The target is a DUF3016 domain-containing protein from Methylobacteriaceae, and the binder is a 64-residue minibinder. Every structure described here is a computed model, and every verdict on binding is calculated from a predicted interface, not measured in an experiment.

Target sequence: MLRWCKSLISKTLIAAALLAAALPASAQDGTLPPGTRFSGIQVDVRPLLATGLNVYAERVRAELQAALTRTFADRVGGPGPVLVVRVTGLSLNPYAGSETRDGRGGGNATNTDYLEGEALVVDRRGTVLLRHPQLSATNASSGGAWYDPASERRRVTYIAGHYAQWLRRGLGLD

Starting design: EEDEEEEYKEFRKLMIRLFIKYRNEDFFSINLRDVERVFREYLAKRNENIDPFDFIKKRFKLND

Predicted structure:
Amino acid sequence: MLRWCKSLISKTLIAAALLAAALPASAQDGTLPPGTRFSGIQVDVRPLLATGLNVYAERVRAELQAALTRTFADRVGGPGPVLVVRVTGLSLNPYAGSETRDGRGGGNATNTDYLEGEALVVDRRGTVLLRHPQLSATNASSGGAWYDPASERRRVTYIAGHYAQWLRRGLGLD
Amino acid sequence: EEDEEEEYKEFRKLMIRLFIKYRNEDFFSINLRDVERVFREYLAKRNENIDPFDFIKKRFKLND
């Protein structure tokens, strides 16, 4: 129902507006101190909603939230900053698991899924301490045949797990 | 400007395609700030008439 979606968007917009206002001037590159802990982990899929990928947005949010929670489990607790991952792109190959007929450049480019996002480490005042933009690519065959109704879910689960693991390495936390 | 942003996006697509093709990798993740840095390296050499395809292959030794 469209009215239900409007209510959810309204609550999310307030939180996102505060985080967005903190982004530009204070963000920096690099890694985090080895002992870093986060007070929480959030996934923001509103950039996907803006691109018309509404059907996938909640699934991506839930799967990435779960993957990040598992991957960073030993790093959650205390009064530290929040880890926010903004999902800025998703591409699921619609013919995953079909015969590969790509002769245009070789390789499996047409059989690849993509997840693009930007990790933000945000302190309690809303200051962005670090930005880590990351793209992950995985073989779309990880979900099995394209005609299997569960294929897209398995592919989202797979790329979300991969994304979280590489994000942890990229942040210098192992 | 808008021209450079579009050129960056095309450069990024090419870089990803070449990594998939020449590294024969089932999966990878990449820090997009690193991609931007490599693109700036390419821009610094563009007046030397270098093709972005050749630049990327040489930069990452993908032709081995």

The starting design sits against the target with its first helix, a short strand and the start of its second helix. The binder's strand runs along the target strand that holds Leu135 to Asn139, and the backbones of Asp26, Phe28, Ile30 and Leu32 hydrogen-bond to the target's Asn139, Ala137, Leu135 and Pro133. On the first helix, Arg12 forms a salt bridge with the target's Glu116, while Ile16 and Ile20 cover Tyr114, Leu135 and Thr112. Each mutant below is built from the best design so far and replaces it only if it is predicted to bind better.

The first mutant combines three strand mutations: Phe27 to Ser, Ser29 to Glu and Asn31 to Arg. In the starting design, Phe27 lies against the target's Thr138 and His162. Ser29 touches Gln134, Ser136 and Trp166 and hydrogen-bonds to Ser136 and His162, and Asn31 meets His132. The mutant is predicted to bind far worse, and the starting design stays. The model gives no dependable placement for the new side chains. A likely contributor is Glu29, which is larger than serine and charged, in a closely surrounded position.

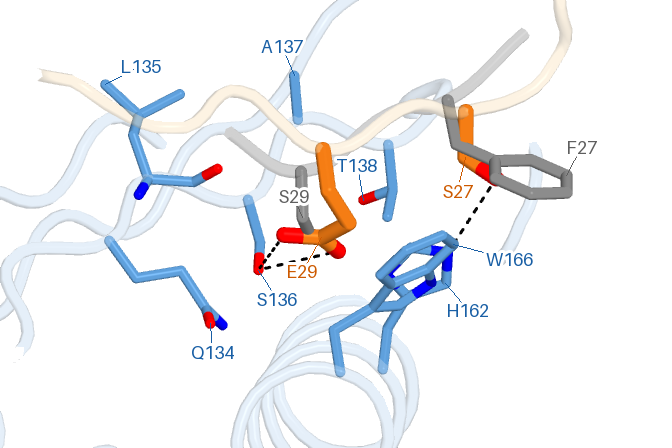
Close-up of Ser29 to Glu and Phe27 to Ser, with the old side chains in gray, the new ones in orange and the target's residues, including Ser136, His162 and Trp166, in blue. Here and below, any dashes link polar atoms that lie close in one sampled model; the discussion ignores those that don't recur across predictions.

The next mutant carries Arg12 to Lys, Asp26 to Glu and Ile30 to Met. Arg12 holds the salt bridge with the target's Glu116, whereas Asp26 and Ile30 contribute backbone hydrogen bonds to Asn139 and Leu135. This combination is predicted to be strongly deleterious, so the best design so far is unchanged. No reliable new contacts can be read from the model. All three mutations are conservative, and the contacts do not explain so large a loss.

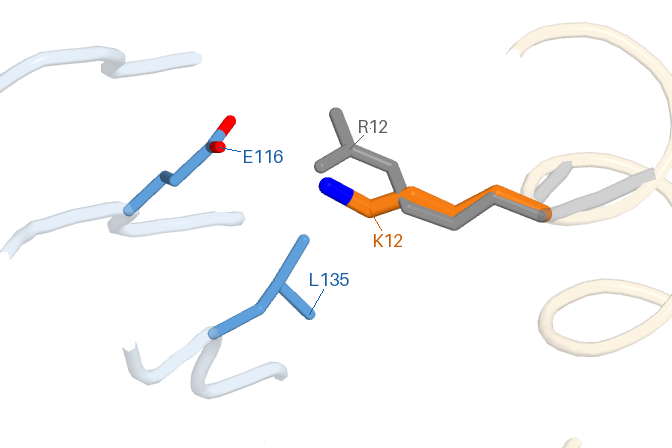
Close-up of Arg12 to Lys, laid onto the earlier design's pose, with the target's Glu116 and Leu135.

Another mutant brings together Ile16 to Gln, Ile20 to Leu and Phe27 to Pro. Ile16 covers the target's Tyr114 and Leu135, Ile20 rests on Thr112, and Phe27 touches Thr138 and His162. It is a far poorer predicted binder and is set aside, again without a trustworthy pose. Gln16 may be part of the cause, since it puts a polar group where a nonpolar side chain met Leu135, but the three mutations cannot be separated.

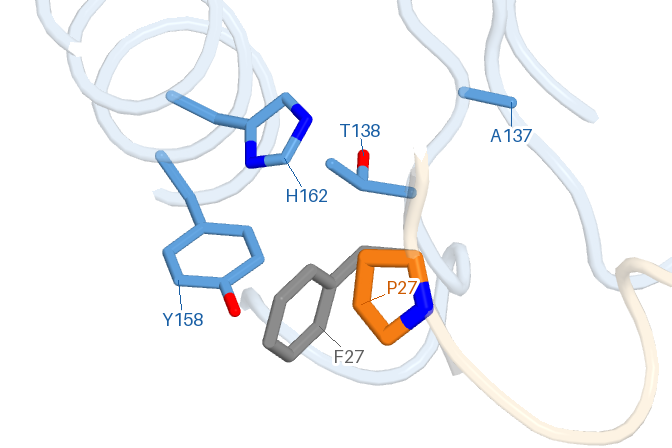
Close-up of Phe27 to Pro, with the target's Ala137, Thr138, Tyr158 and His162.

A single mutation, Leu32 to Ser, tests the start of the second helix. Leu32 touches the target's Glu116, Pro133, Gln134 and Leu135, and its backbone hydrogen-bonds to that of Pro133. The mutant is predicted to bind worse, and Leu32 is kept. Where Ser32 would settle is unclear, but serine is smaller and more polar than leucine, so it probably covers Pro133 and Leu135 less well.

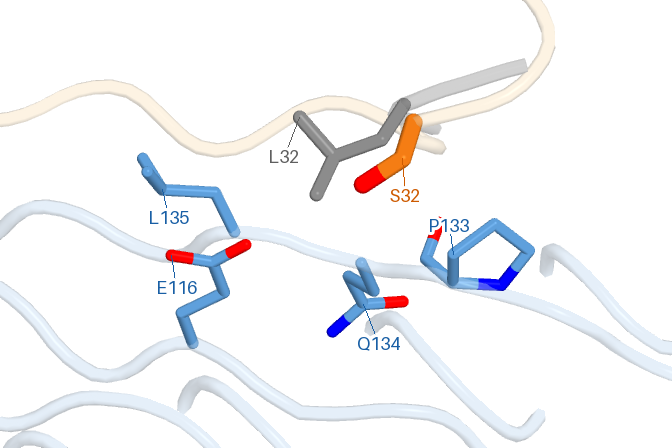
Close-up of Leu32 to Ser, laid onto the earlier design's pose, with the target's Glu116, Pro133, Gln134 and Leu135.

Ile30 to Leu, Leu32 to Val and Arg33 to Phe are then made together. Ile30 and Leu32 have the contacts already described. Arg33 forms a salt bridge with the target's Asp29 and touches Pro133, but also lies close to the like charge of Arg131. The result is predicted to be highly deleterious, and the best design so far remains the starting one. The new contacts are not resolved with confidence. Valine is shorter than leucine, so poorer cover at position 32 may contribute.

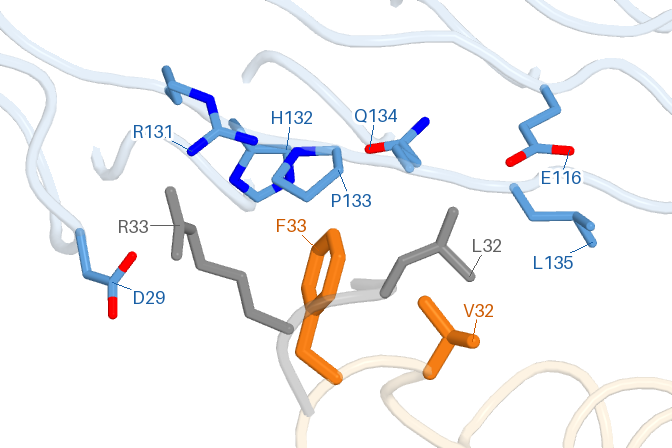
Close-up of Leu32 to Val and Arg33 to Phe, laid onto the earlier design's pose, with target residues including Asp29, Arg131, Pro133 and Leu135.

The following mutant has four mutations: Lys21 to Arg, Asp26 to Tyr, Phe27 to Ile and Phe28 to Glu. Lys21 has no steady contact with the target. Asp26 bonds through its backbone to Asn139, Phe27 touches Thr138 and His162, and Phe28 pairs with Ala137 by backbone and lies against it. Predicted binding is worse, and none of the four is carried forward. The model leaves their positions uncertain. Glu28 may be a poor fit because it sets a charge beside nonpolar Ala137.

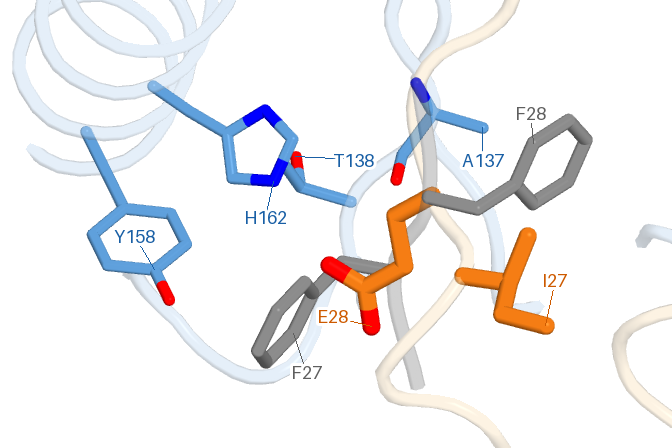
Close-up of Phe28 to Glu and Phe27 to Ile, with the target's Ala137, Thr138, Tyr158 and His162.

Asp26 to Pro, Phe27 to Gly and Arg33 to Asp form the next mutant. The old residues make the contacts given above: a backbone bond to Asn139, contact with Thr138 and His162, and a salt bridge with Asp29 near Arg131. Together the mutations are predicted to be beneficial, and this mutant becomes the best design so far. The binder moves somewhat on the target. Pro26 keeps the backbone bond to Asn139, Gly27 only grazes Ala137, Thr138 and His162, and Asp33 touches Pro133 and forms a salt bridge with Arg131. Replacing a like charge near Arg131 with an opposite one is a plausible reason, though the mutations are not isolated.

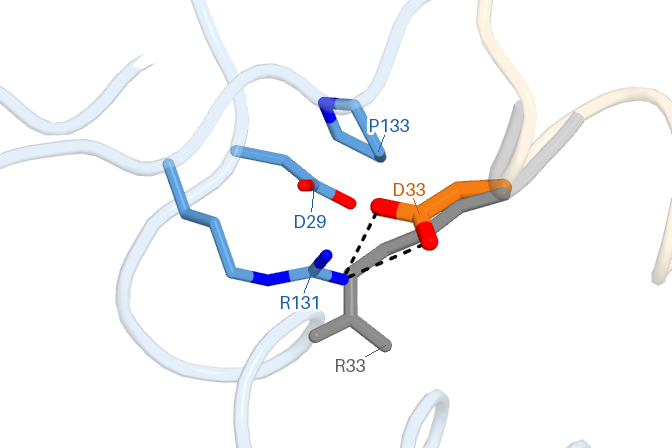
Close-up of Arg33 to Asp, with the old binder laid onto the new pose and the target's Asp29, Arg131 and Pro133.

Lys13 to Met, Leu43 to Ala and Arg46 to His involve residues without steady target contacts in this design. The mutant is predicted to be neutral, so the best design so far stands. The pose adjusts, but none of the new side chains gains a lasting contact, which is consistent with the small effect.

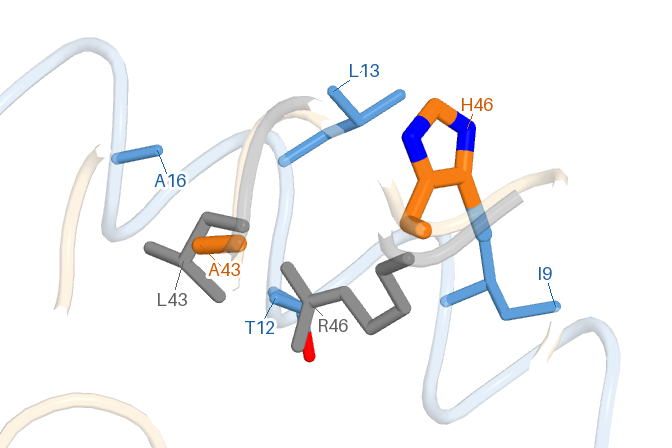
Close-up of Arg46 to His and Leu43 to Ala, with the old binder laid onto the new pose and the target's Ile9, Thr12, Leu13 and Ala16.

Tyr8 to Gln is made alone in the first helix. Tyr8 has no steady contact with the target. Even so, the mutant is predicted to bind far worse, and Tyr8 stays. Gln8 makes no steady contact either, yet the binder takes up a different pose. The interface does not explain this directly; loss of the aromatic ring may disturb the binder itself.

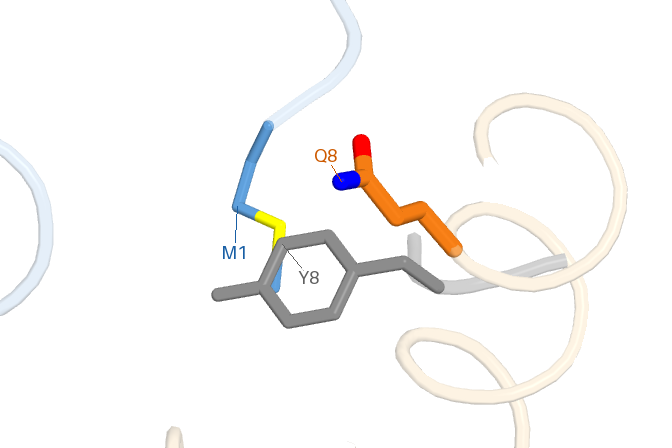
Close-up of Tyr8 to Gln, with the old binder laid onto the new pose and the target's Met1.

Three mutations near the binder's N-terminus follow: Glu1 to Asp, Glu4 to Phe and Glu5 to Asp. Glu1 touches the target's Leu8, Glu4 touches Ile14, and Glu5 has no steady partner. The mutant is predicted to be about neutral and is not carried forward. The three new residues hold no steady contacts, while the binder's Ile20 gains one with Tyr114 as the pose moves. The N-terminal contacts therefore seem to add little.

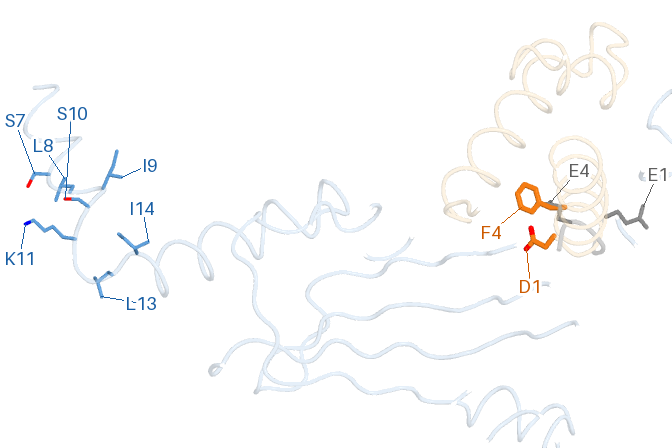
Close-up of Glu4 to Phe and Glu1 to Asp, with target residues including Leu8, Leu13 and Ile14.

Glu1 to Asp is also combined with Glu2 to Asp. Glu1 touches the target's Leu8, and Glu2 makes a backbone hydrogen bond with Ile9. Predicted binding is again about the same, leaving the best design so far in place. Both contacts disappear, and Ile20 gains contact with Asn108 in a shifted pose. This too suggests that the N-terminal contacts are dispensable.

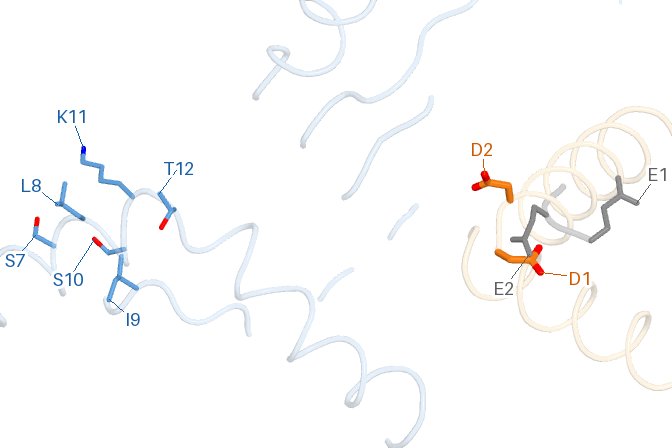
Close-up of Glu2 to Asp and Glu1 to Asp, with target residues including Leu8, Ile9 and Thr12.

The next mutant contains Ile16 to Phe, Arg17 to Tyr, Ile20 to Phe and Asp54 to Met. Ile16 covers the target's Tyr114 and Leu135, Arg17 and Ile20 have only slight contact with Tyr114 and Ala137, and Asp54 has none that lasts. This is a poorer predicted binder, and its mutations are dropped. Phe16 keeps both partners of Ile16, and Phe20 reaches Thr112, Ala137 and Thr138, but Tyr17 loses its contact. The added aromatic bulk may crowd the helix, since wider contact at position 20 does not rescue the mutant.

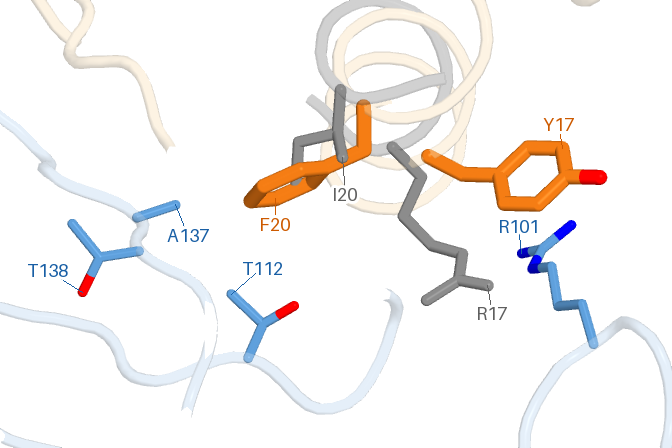
Close-up of Arg17 to Tyr and Ile20 to Phe, with the old binder laid onto the new pose and the target's Arg101, Thr112, Ala137 and Thr138.

Tyr8 to Asp is paired with Arg46 to Met, both at residues without steady target contacts. The pair is predicted to be severely deleterious, and the best design so far is kept. Neither new residue finds a steady contact, and the pose is a different one. As with Gln8, the loss of the tyrosine ring may be responsible, though Met46 cannot be excluded.

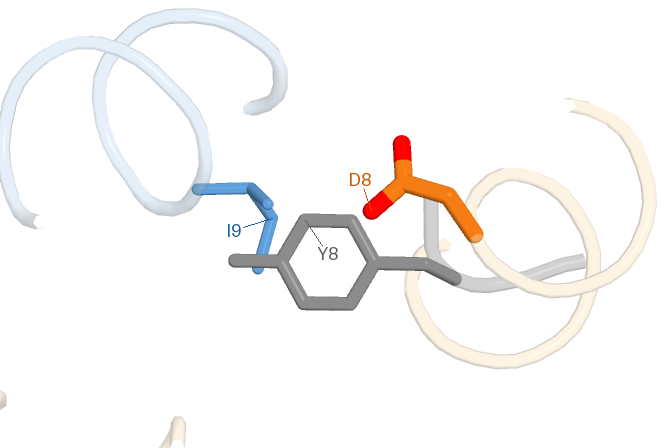
Close-up of Tyr8 to Asp, with the old binder laid onto the new pose and the target's Ile9.

Arg12 to Gln is a single mutation. In the best design so far, Arg12 forms its salt bridge with the target's Glu116 and also touches Leu135. The mutant is predicted to bind better and becomes the best design so far. Gln12 has only a light contact with Leu135, but the pose shifts so that the binder's Lys9 forms a salt bridge with Glu116 and Ile16 reaches Ser136. Glu116 thus keeps a positive partner, which may be why losing Arg12 costs nothing.

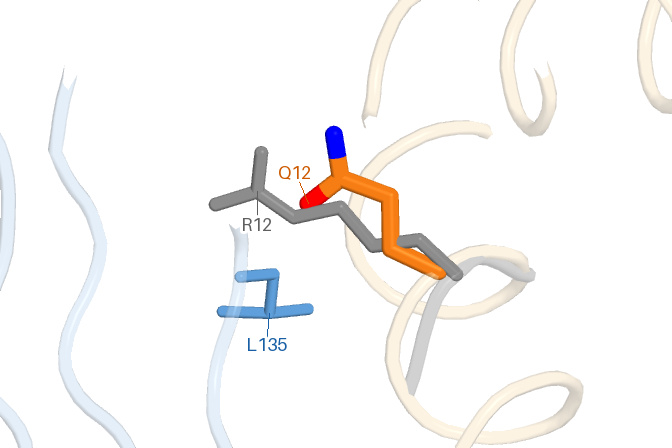
Close-up of Arg12 to Gln, with the old binder laid onto the new pose and the target's Leu135.

Arg17 to Gln, Asn31 to His and Leu32 to Lys are tried together. Arg17 touches the target's Ala109, Asn31 touches His132, and Leu32 covers Glu116, Pro133, Gln134 and Leu135. Predicted binding is far worse, and none is retained. Gln17 touches Asn108 and Ala109, and His31 touches His132 and Pro133. Lys32 forms a salt bridge with Glu116 and keeps its backbone bond to Pro133, but contact with Leu135 is lost there, as is the Lys9 salt bridge. A charged chain is probably a poor substitute for leucine beside Leu135.

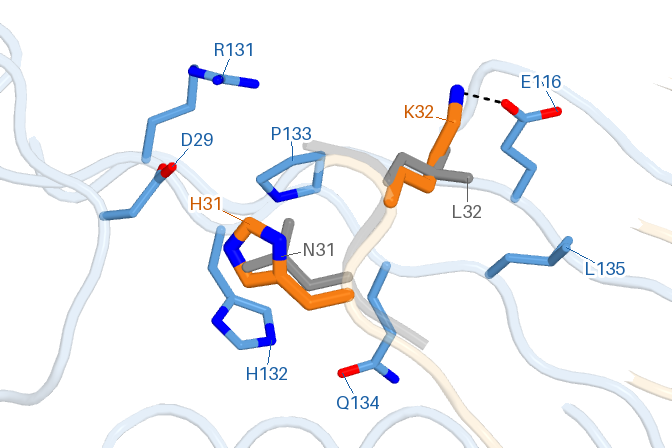
Close-up of Leu32 to Lys and Asn31 to His, with target residues including Glu116, His132, Pro133 and Leu135.

Ser29 to Arg and Asn31 to Lys in the strand are joined by Phe53 to Leu in the third helix. Ser29 touches the target's Gln134, Ser136 and Trp166 and hydrogen-bonds to Ser136 and His162. Asn31 touches His132, and Phe53 lies against Arg104 and Gly105. The mutant is a much poorer predicted binder, so all three residues stay. No dependable new contacts emerge. Arg29, like Glu29 earlier, is large and charged where a small side chain fits, which may contribute.

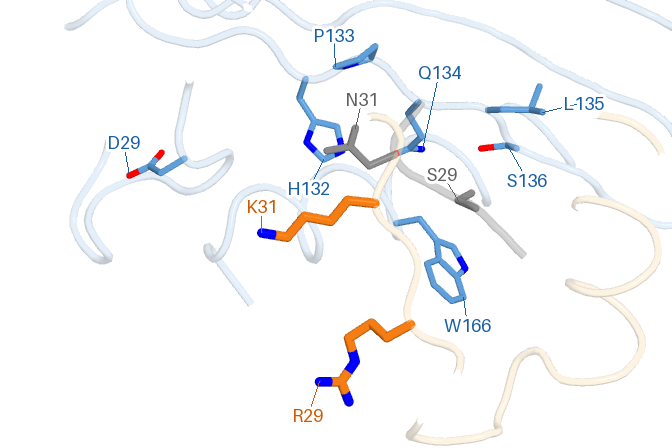
Close-up of Ser29 to Arg and Asn31 to Lys, laid onto the earlier design's pose, with target residues including His132, Ser136 and Trp166.

Ile16 to Val and Phe28 to Tyr make up another mutant. Ile16 covers the target's Leu135, Ser136 and Ala137. Phe28 lies against Trp166, and its backbone hydrogen-bonds to Ala137 and His162. The pair is predicted to be beneficial and is carried forward as the best design so far. After a shift in pose, Val16 touches Tyr114 and Ala137, while Tyr28 retains every contact of Phe28. Both mutations preserve the general character of the side chain, nonpolar at 16 and aromatic at 28, but their separate effects are unknown.

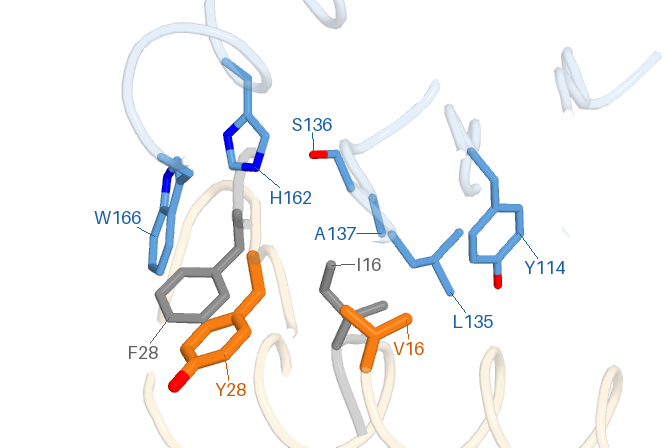
Close-up of Phe28 to Tyr and Ile16 to Val, with target residues including Tyr114, Ala137, His162 and Trp166.

Glu4 to Asp and Asp33 to Glu leave the binder's charge unchanged. Glu4 has no steady contact, and Asp33 touches the target's Pro133 and forms the salt bridge with Arg131. The mutant is nevertheless predicted to bind far worse, and Asp33 stays. Asp4 touches the target's Leu2, and Val16 gains Leu135, but Glu33 keeps only Pro133 and Tyr28 loses its backbone bond to His162. The longer glutamate may not suit the pairing with Arg131.

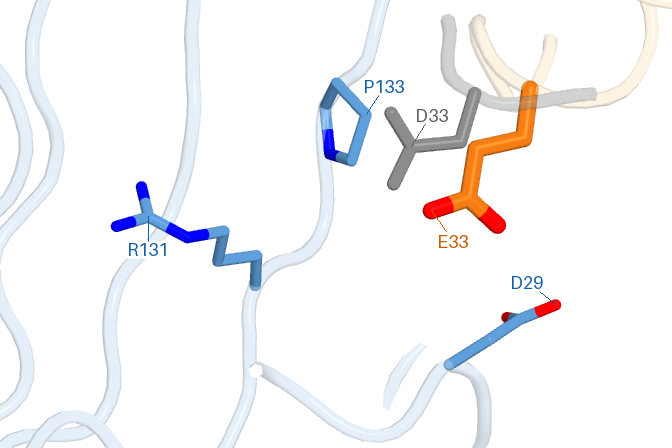
Close-up of Asp33 to Glu, with the target's Asp29, Arg131 and Pro133.

A further mutant carries Ile20 to Lys, Lys21 to Glu, Ile30 to Val and Asn47 to Lys. Ile20 touches the target's Ala137, Ile30 bonds to Leu135 through its backbone, and Lys21 and Asn47 have no steady contacts. The mutant is predicted to bind better and becomes the best design so far. Lys20 hydrogen-bonds to Thr112 and Asn139 and touches Thr112, Ala137 and Thr138. The Glu21 side chain hydrogen-bonds to the backbones of Asp102 and Gly103, and its own backbone bonds to Arg101, despite the like charge of Asp102 nearby. Val30 keeps its backbone bond, and Lys47 stays free of the target. Elsewhere, Glu10 bonds to the backbone of Gly107 and Lys13 bonds to Ser91, while Arg17 loses a hydrogen bond to Tyr114. Polar side chains that can bond to this mixed surface are a likely advantage.

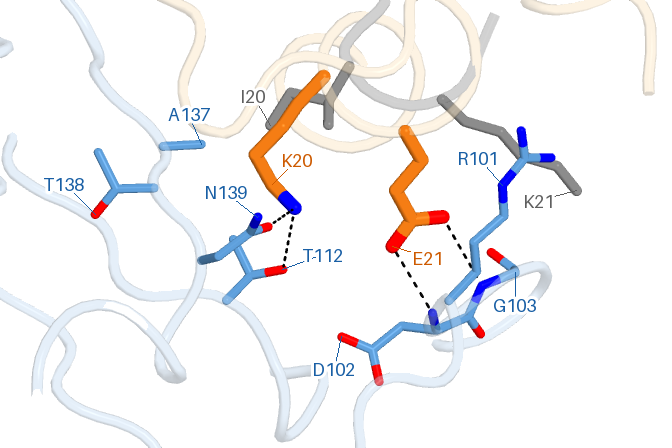
Close-up of Ile20 to Lys and Lys21 to Glu, with target residues including Arg101, Asp102, Thr112, Ala137 and Asn139.

This mutant is the best design overall and is predicted to bind far better than the starting design, with a confidently modelled interface.

Best design: EEDEEEEYKEFQKLMVRLFKEYRNEPGYSVNLDDVERVFREYLAKRKENIDPFDFIKKRFKLND

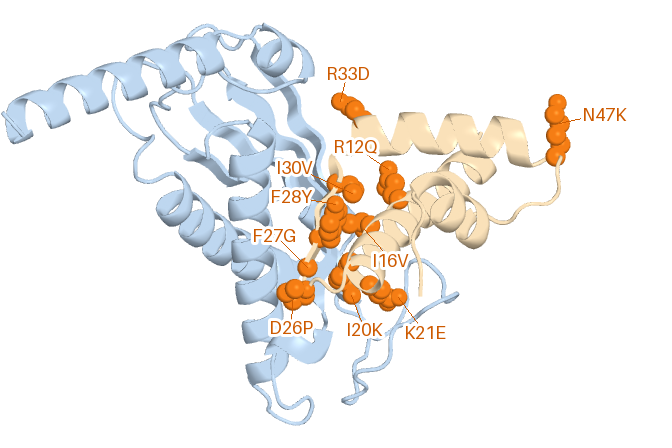
The whole complex of the best design, with the target in pale blue, the binder in pale orange and the side chains that differ from the starting design as orange spheres.

Taken together, the predictions favor a binder whose strand pairs by backbone with the target from Pro133 to Asn139. Within it, position 29 favors a small polar serine, since both mutants with a large charged residue there fare far worse, though always in company. Position 28 accepts an aromatic side chain beside Trp166, and position 27 tolerates glycine. Position 32 favors leucine: serine alone is worse, and valine and lysine appear only in mutants that fare far worse. At position 33, aspartate is favored over arginine, phenylalanine and glutamate in the combinations tried, although in the best design it is modelled touching Pro133 without the salt bridge to Arg131.

On the first helix, position 16 favors a modest nonpolar side chain such as valine, and a positive charge at position 9 can serve Glu116, leaving position 12 free to be glutamine. Lysine at 20 and glutamate at 21 suit the polar surface around Thr112, Asn139 and the loop from Arg101 to Gly103, though they are tested only together. Tyr8 is best left alone even though it touches nothing steadily. The changes to avoid are bulk or charge at position 29, loss of leucine at 32, and effort spent on N-terminal contacts, which bring no predicted gain.